A methionine juts from a loop of the cytotoxin studied here, and the starting nanobody gathers side chains from its framework and all three CDR loops around it. Every structure and outcome below comes from computation, with no measurement of binding behind it.

The cytotoxin target: MKIYYSQLFKEKVNKLPPDVKKILKKKLELLLQNPYHPSLRTKKIQGTKDIFETSITMGIRLTWQYKEDGIILRNIGEHDKTLKNP

The starting nanobody: QVQLQESGGGLVQAGGSLRLTCALSERISRIPEIGWFRQPPGKEREFVASLIVDSDFKHYTDSVKGRFTISRDNAENTLYLQMNSLKTEDTAVYYCAADSGYYNGPGSGPYYWGQGTQVTVSS

Structure prediction before any mutation:
């Protein structure tokens, strides 16, 4: 399974604290194994076609979509701002 | 299993203050992430504030920034939420939550939740 990165995701992830990046790495490993793992709290975002949100920390959200051979990571950041621009 | 118990809720007038307390059954210094969520009447539970314990890194939802402060006391094994300048929109059941780090470290398992404490802000 391949992971693709949007330009927005790349910009946002670079600004995250090291502790959050460490958690992100663990969460991405879980996401690739099982997107419905309980710790991910994965939900489909209403009003979108197949965009999902996943919890990285209590206050940090990741948005992503399936691709033919993997997933694309779309946006990451604070809950309110990320869900306004999934 | 980490157990969490909230207290400090109540009825307060808009503009007032409350301090919520969450007692943990495990040492707070060993919990990777702890925080507060709330459930307003008729709405889903929503994120309020969190603390990454090792770095003391704090996050707040936009609507509470500058009014609420998350903090902890390792000796008392307690998490706090100081809520100032309360608004009627802050009315909710407040829950504390912990990522215990069980399984394979931070972020790899479910959150543990308290029973909740009611906060009611009157106009």
């Amino acid at each position: 399974m391949k992971i693709y990165y949007s330009q927005l995701f790349k910009e946002k992830v670079n600004k995250l604290p090291p502790d959050v990046k460490k958690i992100l790495k663990k969460k991405l490993e879980l996401l690739l194994q099982n997107p419905y793992h309980p710790s991910l709290r994965t939900k489909k975002i209403q009003g979108t076609k197949d965009i999902f949100e996943t919890s990285i920390t209590m206050g940090i959200r990741l948005t992503w979509q399936y691709k033919e051979d993997g997933i694309i990571l779309r946006n990451i950041g604070e809950h309110d701002k990320t869900l306004k621009n999934p | 299993q980490v157990q969490l118990q909230e207290s400090g809720g109540g009825l307060v007038q808009a503009g007032g203050s409350l301090r919520l307390t969450c007692a943990l059954s495990e040492r707070i210094s060993r919990i990777p992430e702890i925080g507060w969520f709330r459930q307003p009447p008729g709405k889903e539970r929503e994120f309020v504030a969190s603390l990454i314990v090792d770095s003391d890194f704090k996050h707040y939802t936009d609507s509470v920034k500058g009014r609420f402060t998350i903090s902890r006391d390792n000796a008392e094994n307690t998490l706090y939420l100081q809520m100032n300048s309360l608004k009627t929109e802050d009315t909710a059941v407040y829950y504390c939550a912990a990522d215990s780090g069980y399984y394979n470290g931070p972020g790899s398992g479910p959150y543990y939740w308290g029973q909740g404490t009611q906060v009611t802000v009157s106009s």

Residues are numbered sequentially along each chain, not by an antibody scheme. The methionine is target M58, surrounded by binder E33, F37, F47, S50 and Y111. To one side, binder CDR2 meets target P17, D19 and V20. Elsewhere, binder T61 hydrogen-bonds to target D80, and binder K65 forms a salt bridge with target E78. Each design mutates the running best, which at first is the starting nanobody.

F57Y, in CDR2, leaves predicted binding unchanged. The tyrosine rests against target P17 and V20 just as the phenylalanine does, and its added hydroxyl finds no partner on the target. Nearby, binder S55 makes closer contact with target D19, without evident benefit. The mutation is not kept.

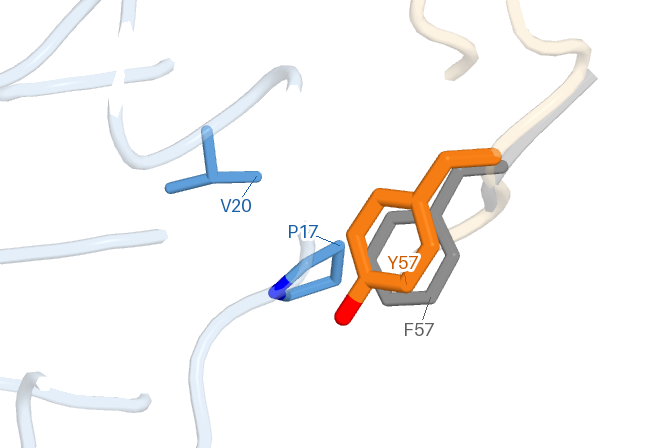
F57Y beside target P17 and V20, with the old side chain in gray, the new one in orange and target residues in blue. Dashes in these pictures mark polar contacts in a single prediction; some don't hold up in repeat predictions, and the text doesn't count them.

E33R+Y111A is predicted to be harmful. In the running best, E33 in CDR1 lies against target T57 and M58 and hydrogen-bonds to the M58 backbone, while Y111 in CDR3 covers target R41 and M58. The variant cannot be placed reliably on the target. Reversing a charge and removing a ring could each disturb the methionine's surroundings, and this design cannot separate them. Both are discarded.

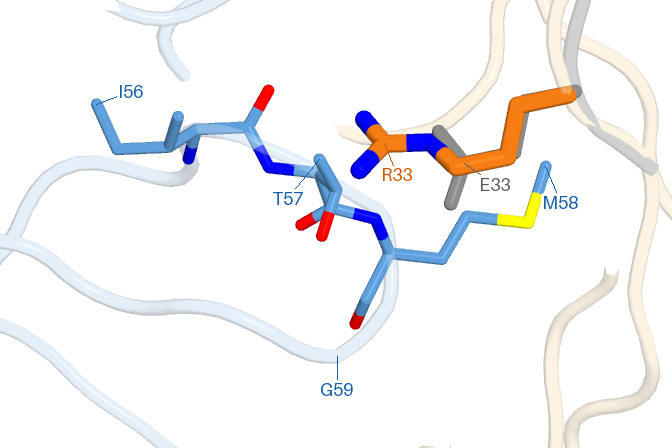
E33R overlaid on the earlier pose, near target I56, T57, M58 and G59.

S55T, in CDR2, is predicted to be tolerated, with no gain. Threonine retains the serine's hydrogen bond to target D19 and adds some packing against that residue. There seems to be room for a methyl group but little reward for it, so serine stays.

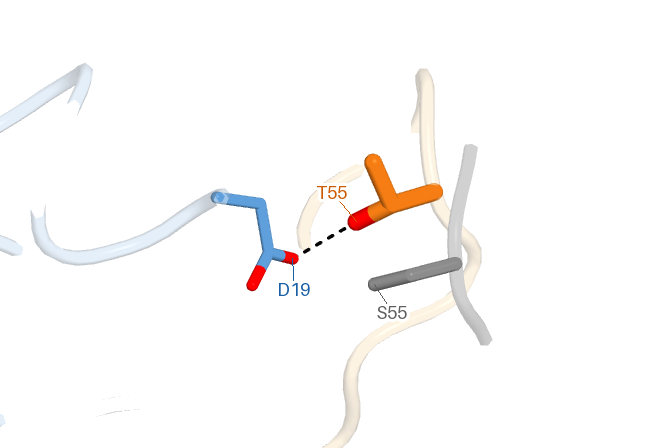
S55T next to target D19.

With A97Y, predicted binding is sharply reduced. This alanine at the base of CDR3 only grazes target M58, and with tyrosine there the model finds no convincing complex. A light contact need not mean spare room: the large ring probably takes space that the methionine or neighboring binder residues need. Alanine is retained.

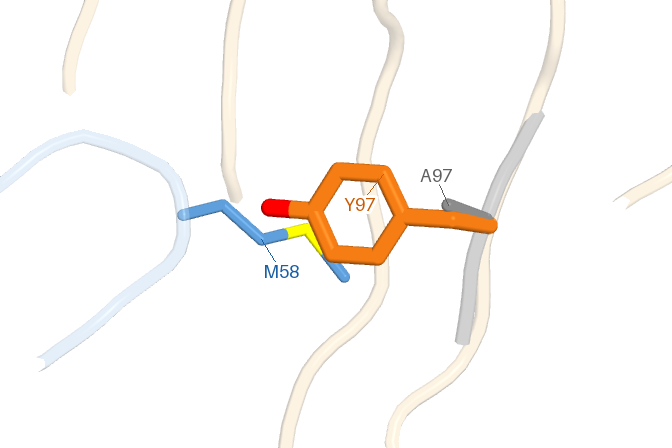
A97Y overlaid on the earlier pose, near target M58.

F57R improves predicted binding. Phenylalanine offers only a nonpolar surface to target P17 and V20. Arginine gives up V20 but still lies along P17, and it reaches target D19 to form a salt bridge. Its hydrocarbon stem can do some of a ring's packing while its tip pairs with the acid, which neither aromatic residue could do. This design becomes the running best.

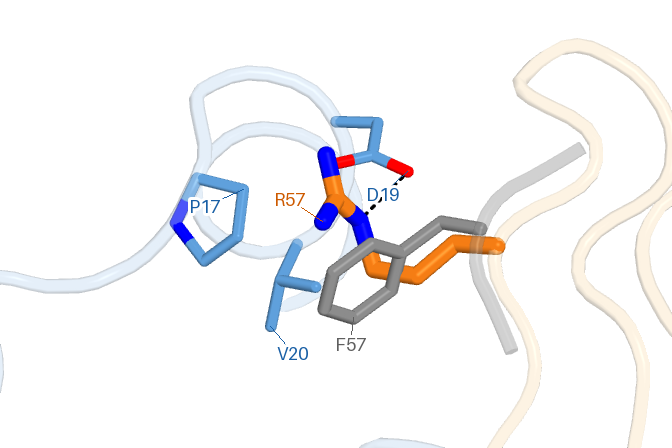
F57R with target P17, D19 and V20.

I34L+R57V is predicted to be damaging. At binder position 34, in CDR1, leucine brushes target M58 as lightly as isoleucine does. Valine at binder position 57, short and uncharged, loses both the packing on target P17 and the salt bridge to D19. That loss is the likelier cause, although I34L is not tested alone. Neither is kept.

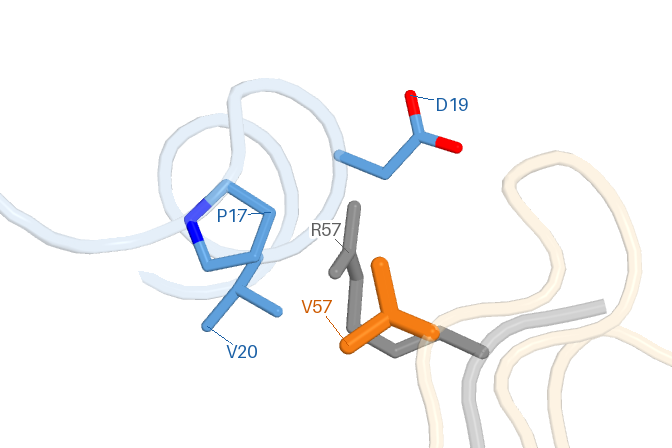
R57V with target P17, D19 and V20.

S108G, in CDR3, makes no real difference to predicted binding. The serine is at the fringe of target H37, and the glycine skims H37 and S39. Binder G109 gains a backbone hydrogen bond to target R41, and binder D62 a salt bridge to target K81, yet these bring no net advantage. The running best stands.

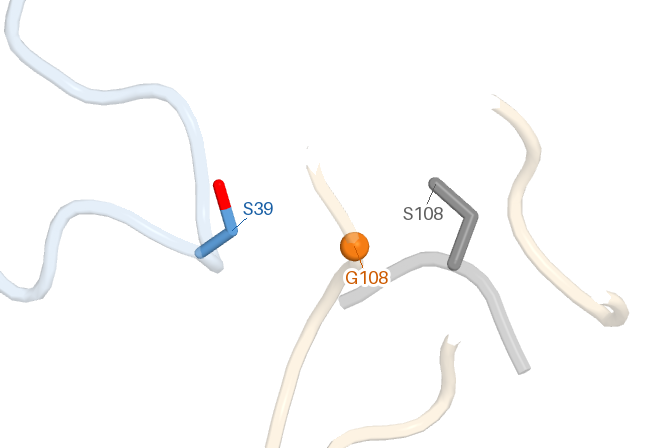
S108G near target S39, with the old binder overlaid on the new pose.

G35K is predicted to be very harmful. Binder G35, at the end of CDR1, makes only faint contact with target M58, and the lysine variant has no dependable pose. Having no side chain, glycine may be what leaves space for the methionine, whereas lysine would bring bulk and charge into a largely nonpolar pocket. Glycine stays.

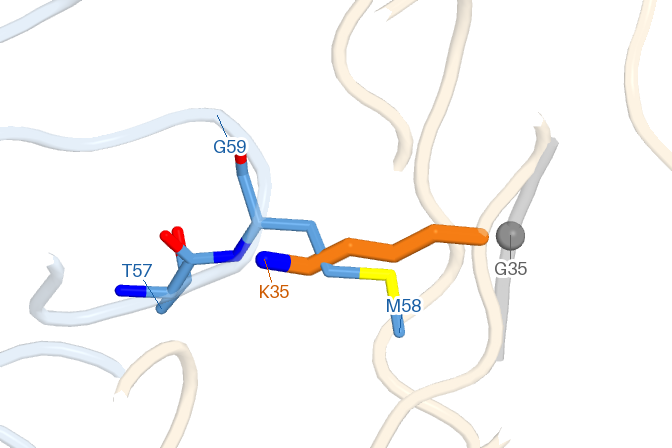
G35K overlaid on the earlier pose, near target T57, M58 and G59.

For I52L+P110L, predicted binding is improved. In CDR2, I52 touches target I23, and leucine keeps that contact while extending to target T57. In CDR3, leucine replaces proline against target P38. The salt bridge from binder D62 to target K81 also appears, though it accompanied no gain with S108G. Better nonpolar fit is a plausible explanation, but the credit cannot be divided between the leucines. Both enter the running best.

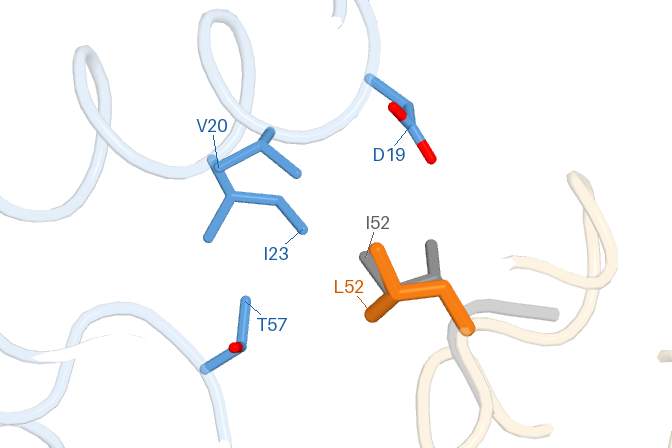
I52L among target D19, V20, I23 and T57.

G35N+G109S greatly reduces predicted binding. Binder G35 borders target M58, and the backbone of G109, in CDR3, hydrogen-bonds to target R41. With both replaced, no trustworthy complex emerges. Asparagine may crowd the methionine, and serine may disfavor a loop shape open to glycine; either could suffice. The pair is dropped.

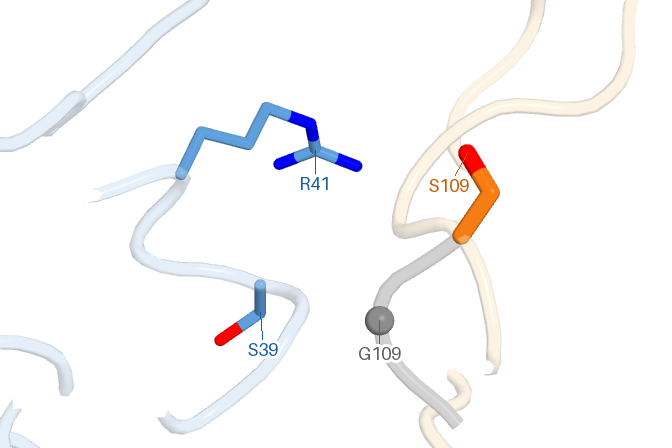
G109S overlaid on the earlier pose, near target S39 and R41.

S50V is predicted to be severely damaging. The serine, in CDR2, sits directly against target M58, and the valine variant yields no reliable pose. A nonpolar residue might seem a natural partner for methionine, but valine branches close to the backbone and is probably too wide here. The lost hydroxyl could matter too. Serine is retained.

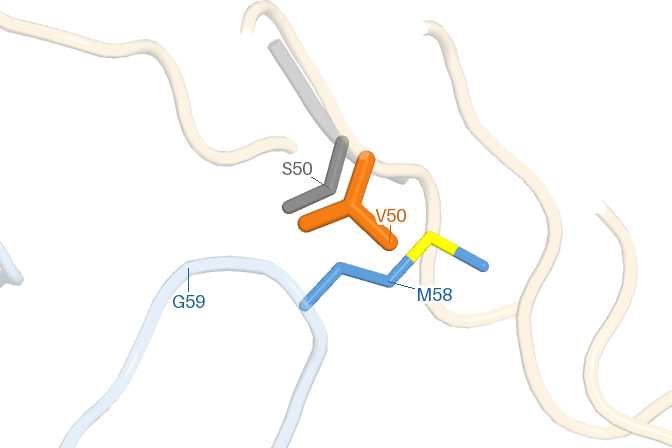
S50V beside target M58 and G59.

After S55A, predicted binding is unchanged. Alanine still touches target D19 but cannot make the serine's hydrogen bond to it. Since serine, threonine and alanine all fare alike, that bond appears to be worth little, perhaps because water can satisfy the aspartate just as well. The mutation is not carried forward.

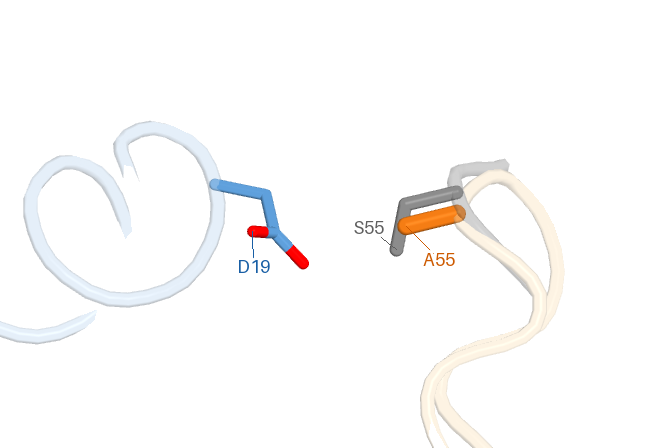
S55A next to target D19.

P32L+S108G is predicted to be advantageous. Binder P32, in CDR1, has no consistent contact with the target, whereas leucine reaches the nonpolar side chain of target I23. Binder position 108 remains peripheral, near target H37 and P38 and now also S39, and binder Y103 gains packing against target K26. S108G alone made no difference in an earlier background, which points toward the leucine, though the two may cooperate. Both join the running best.

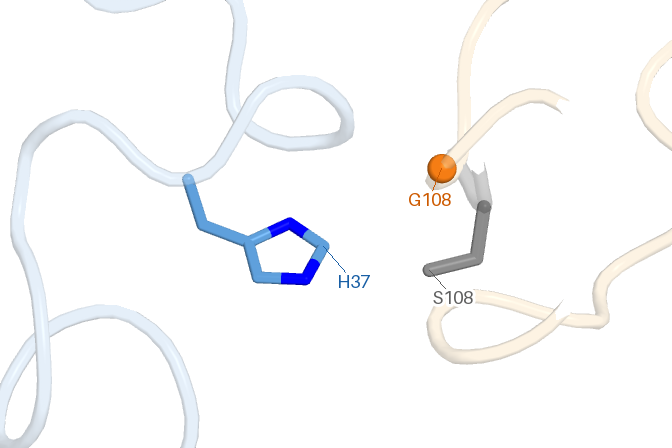
S108G near target H37.

E33H+D99M strongly reduces predicted binding. Binder E33 packs against target T57 and M58 and bonds to the M58 backbone, while D99, in CDR3, lies just within reach of M58. The variant does not settle into a credible pose. Histidine may be unable to reproduce the glutamate's hydrogen bond, and a new methionine may crowd the target's own, but their effects are not separated. Both acids stay.

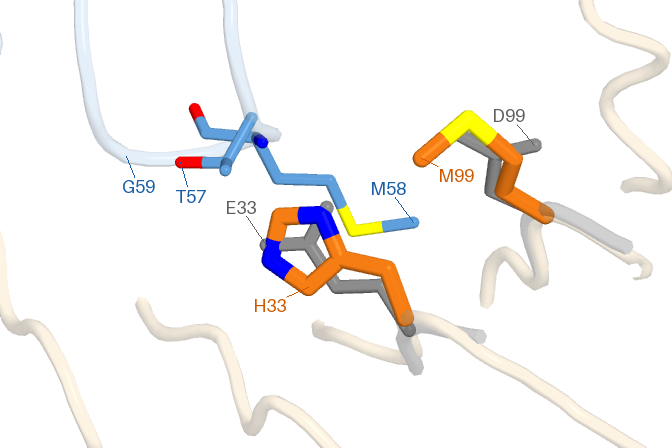
E33H+D99M overlaid on the earlier pose, near target T57, M58 and G59.

S50L+Y103D is predicted to be highly damaging. Binder S50 adjoins target M58, and Y103, in CDR3, spreads across target K26, K27, L30 and S39, with a backbone hydrogen bond to H37. No reliable complex is modelled for the variant. Leucine probably crowds the methionine, as valine seems to, and aspartate gives up the ring's broad surface. Any attraction to the target lysines fails to rescue the pair, which is discarded.

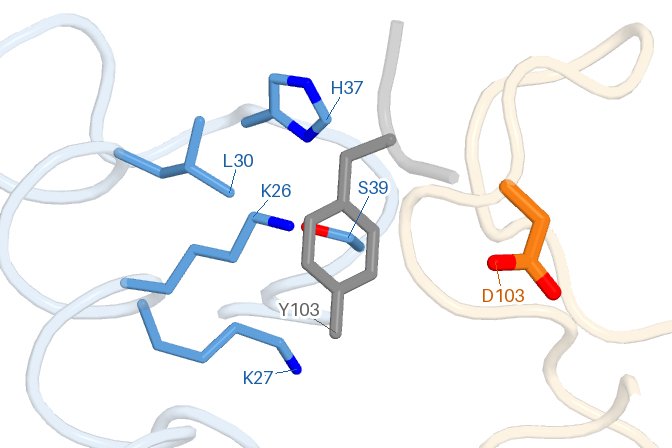
Y103D overlaid on the earlier pose, near target K26, K27, L30, H37 and S39.

With Y103N, predicted binding is reduced. Asparagine holds none of the tyrosine's contacts steadily, including the backbone bond to target H37. Lysines have long hydrocarbon stems, so target K26 and K27 form, with L30, a surface suited to an aromatic ring. A small polar side chain apparently cannot hold the loop against it. Tyrosine stays.

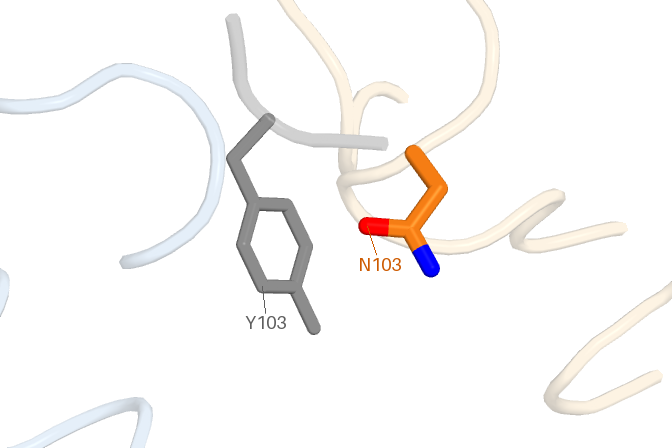
Y103N, with the old binder overlaid on the new pose and no target residue close enough to draw.

G35N by itself is predicted to be very harmful. Where glycine just meets target M58, asparagine leaves the complex without a dependable pose. This mutation is thus enough to account for the G35N+G109S result, and the effect of G109S remains unknown. Lysine and asparagine fare similarly here, suggesting that size matters more than charge. The mutation is rejected.

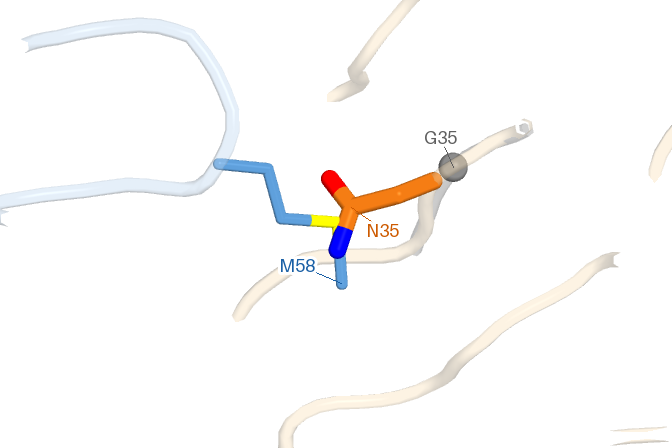
G35N overlaid on the earlier pose, near target M58.

The best design overall carries P32L+I52L+F57R+S108G+P110L. Its predicted binding is greatly improved over the start, and its interface is modelled with confidence.

Its sequence: QVQLQESGGGLVQAGGSLRLTCALSERISRILEIGWFRQPPGKEREFVASLLVDSDRKHYTDSVKGRFTISRDNAENTLYLQMNSLKTEDTAVYYCAADSGYYNGPGGGLYYWGQGTQVTVSS

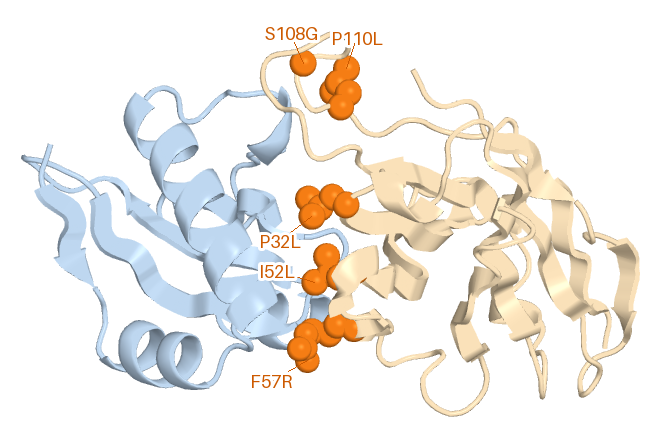
The final complex, with the target in pale blue, the binder in pale orange and side chains that differ from the start as orange spheres.

The predictions favor, above all, an undisturbed pocket for target M58. Binder F37, F47 and Y111 provide its aromatic walls, and G35, S50 and A97 are best left small, since every enlargement tried at those positions is predicted to be very damaging. E33, which bonds to the methionine's backbone, is also worth keeping, although it is only ever replaced alongside another mutation.

Around that pocket, the predictions favor a long, positive side chain at binder position 57 to pair with target D19, and an aromatic ring at binder position 103 for target K26, K27 and L30. Leucines at binder positions 32 and 52, against target I23, and at 110, against target P38, belong to the improved designs, though none is tested alone. Binder positions 55 and 108 accept the small residues tried, and the framework contacts with target E78 and D80 remain untested. The changes to avoid are added bulk beside the methionine and short side chains where the arginine and tyrosine need their reach.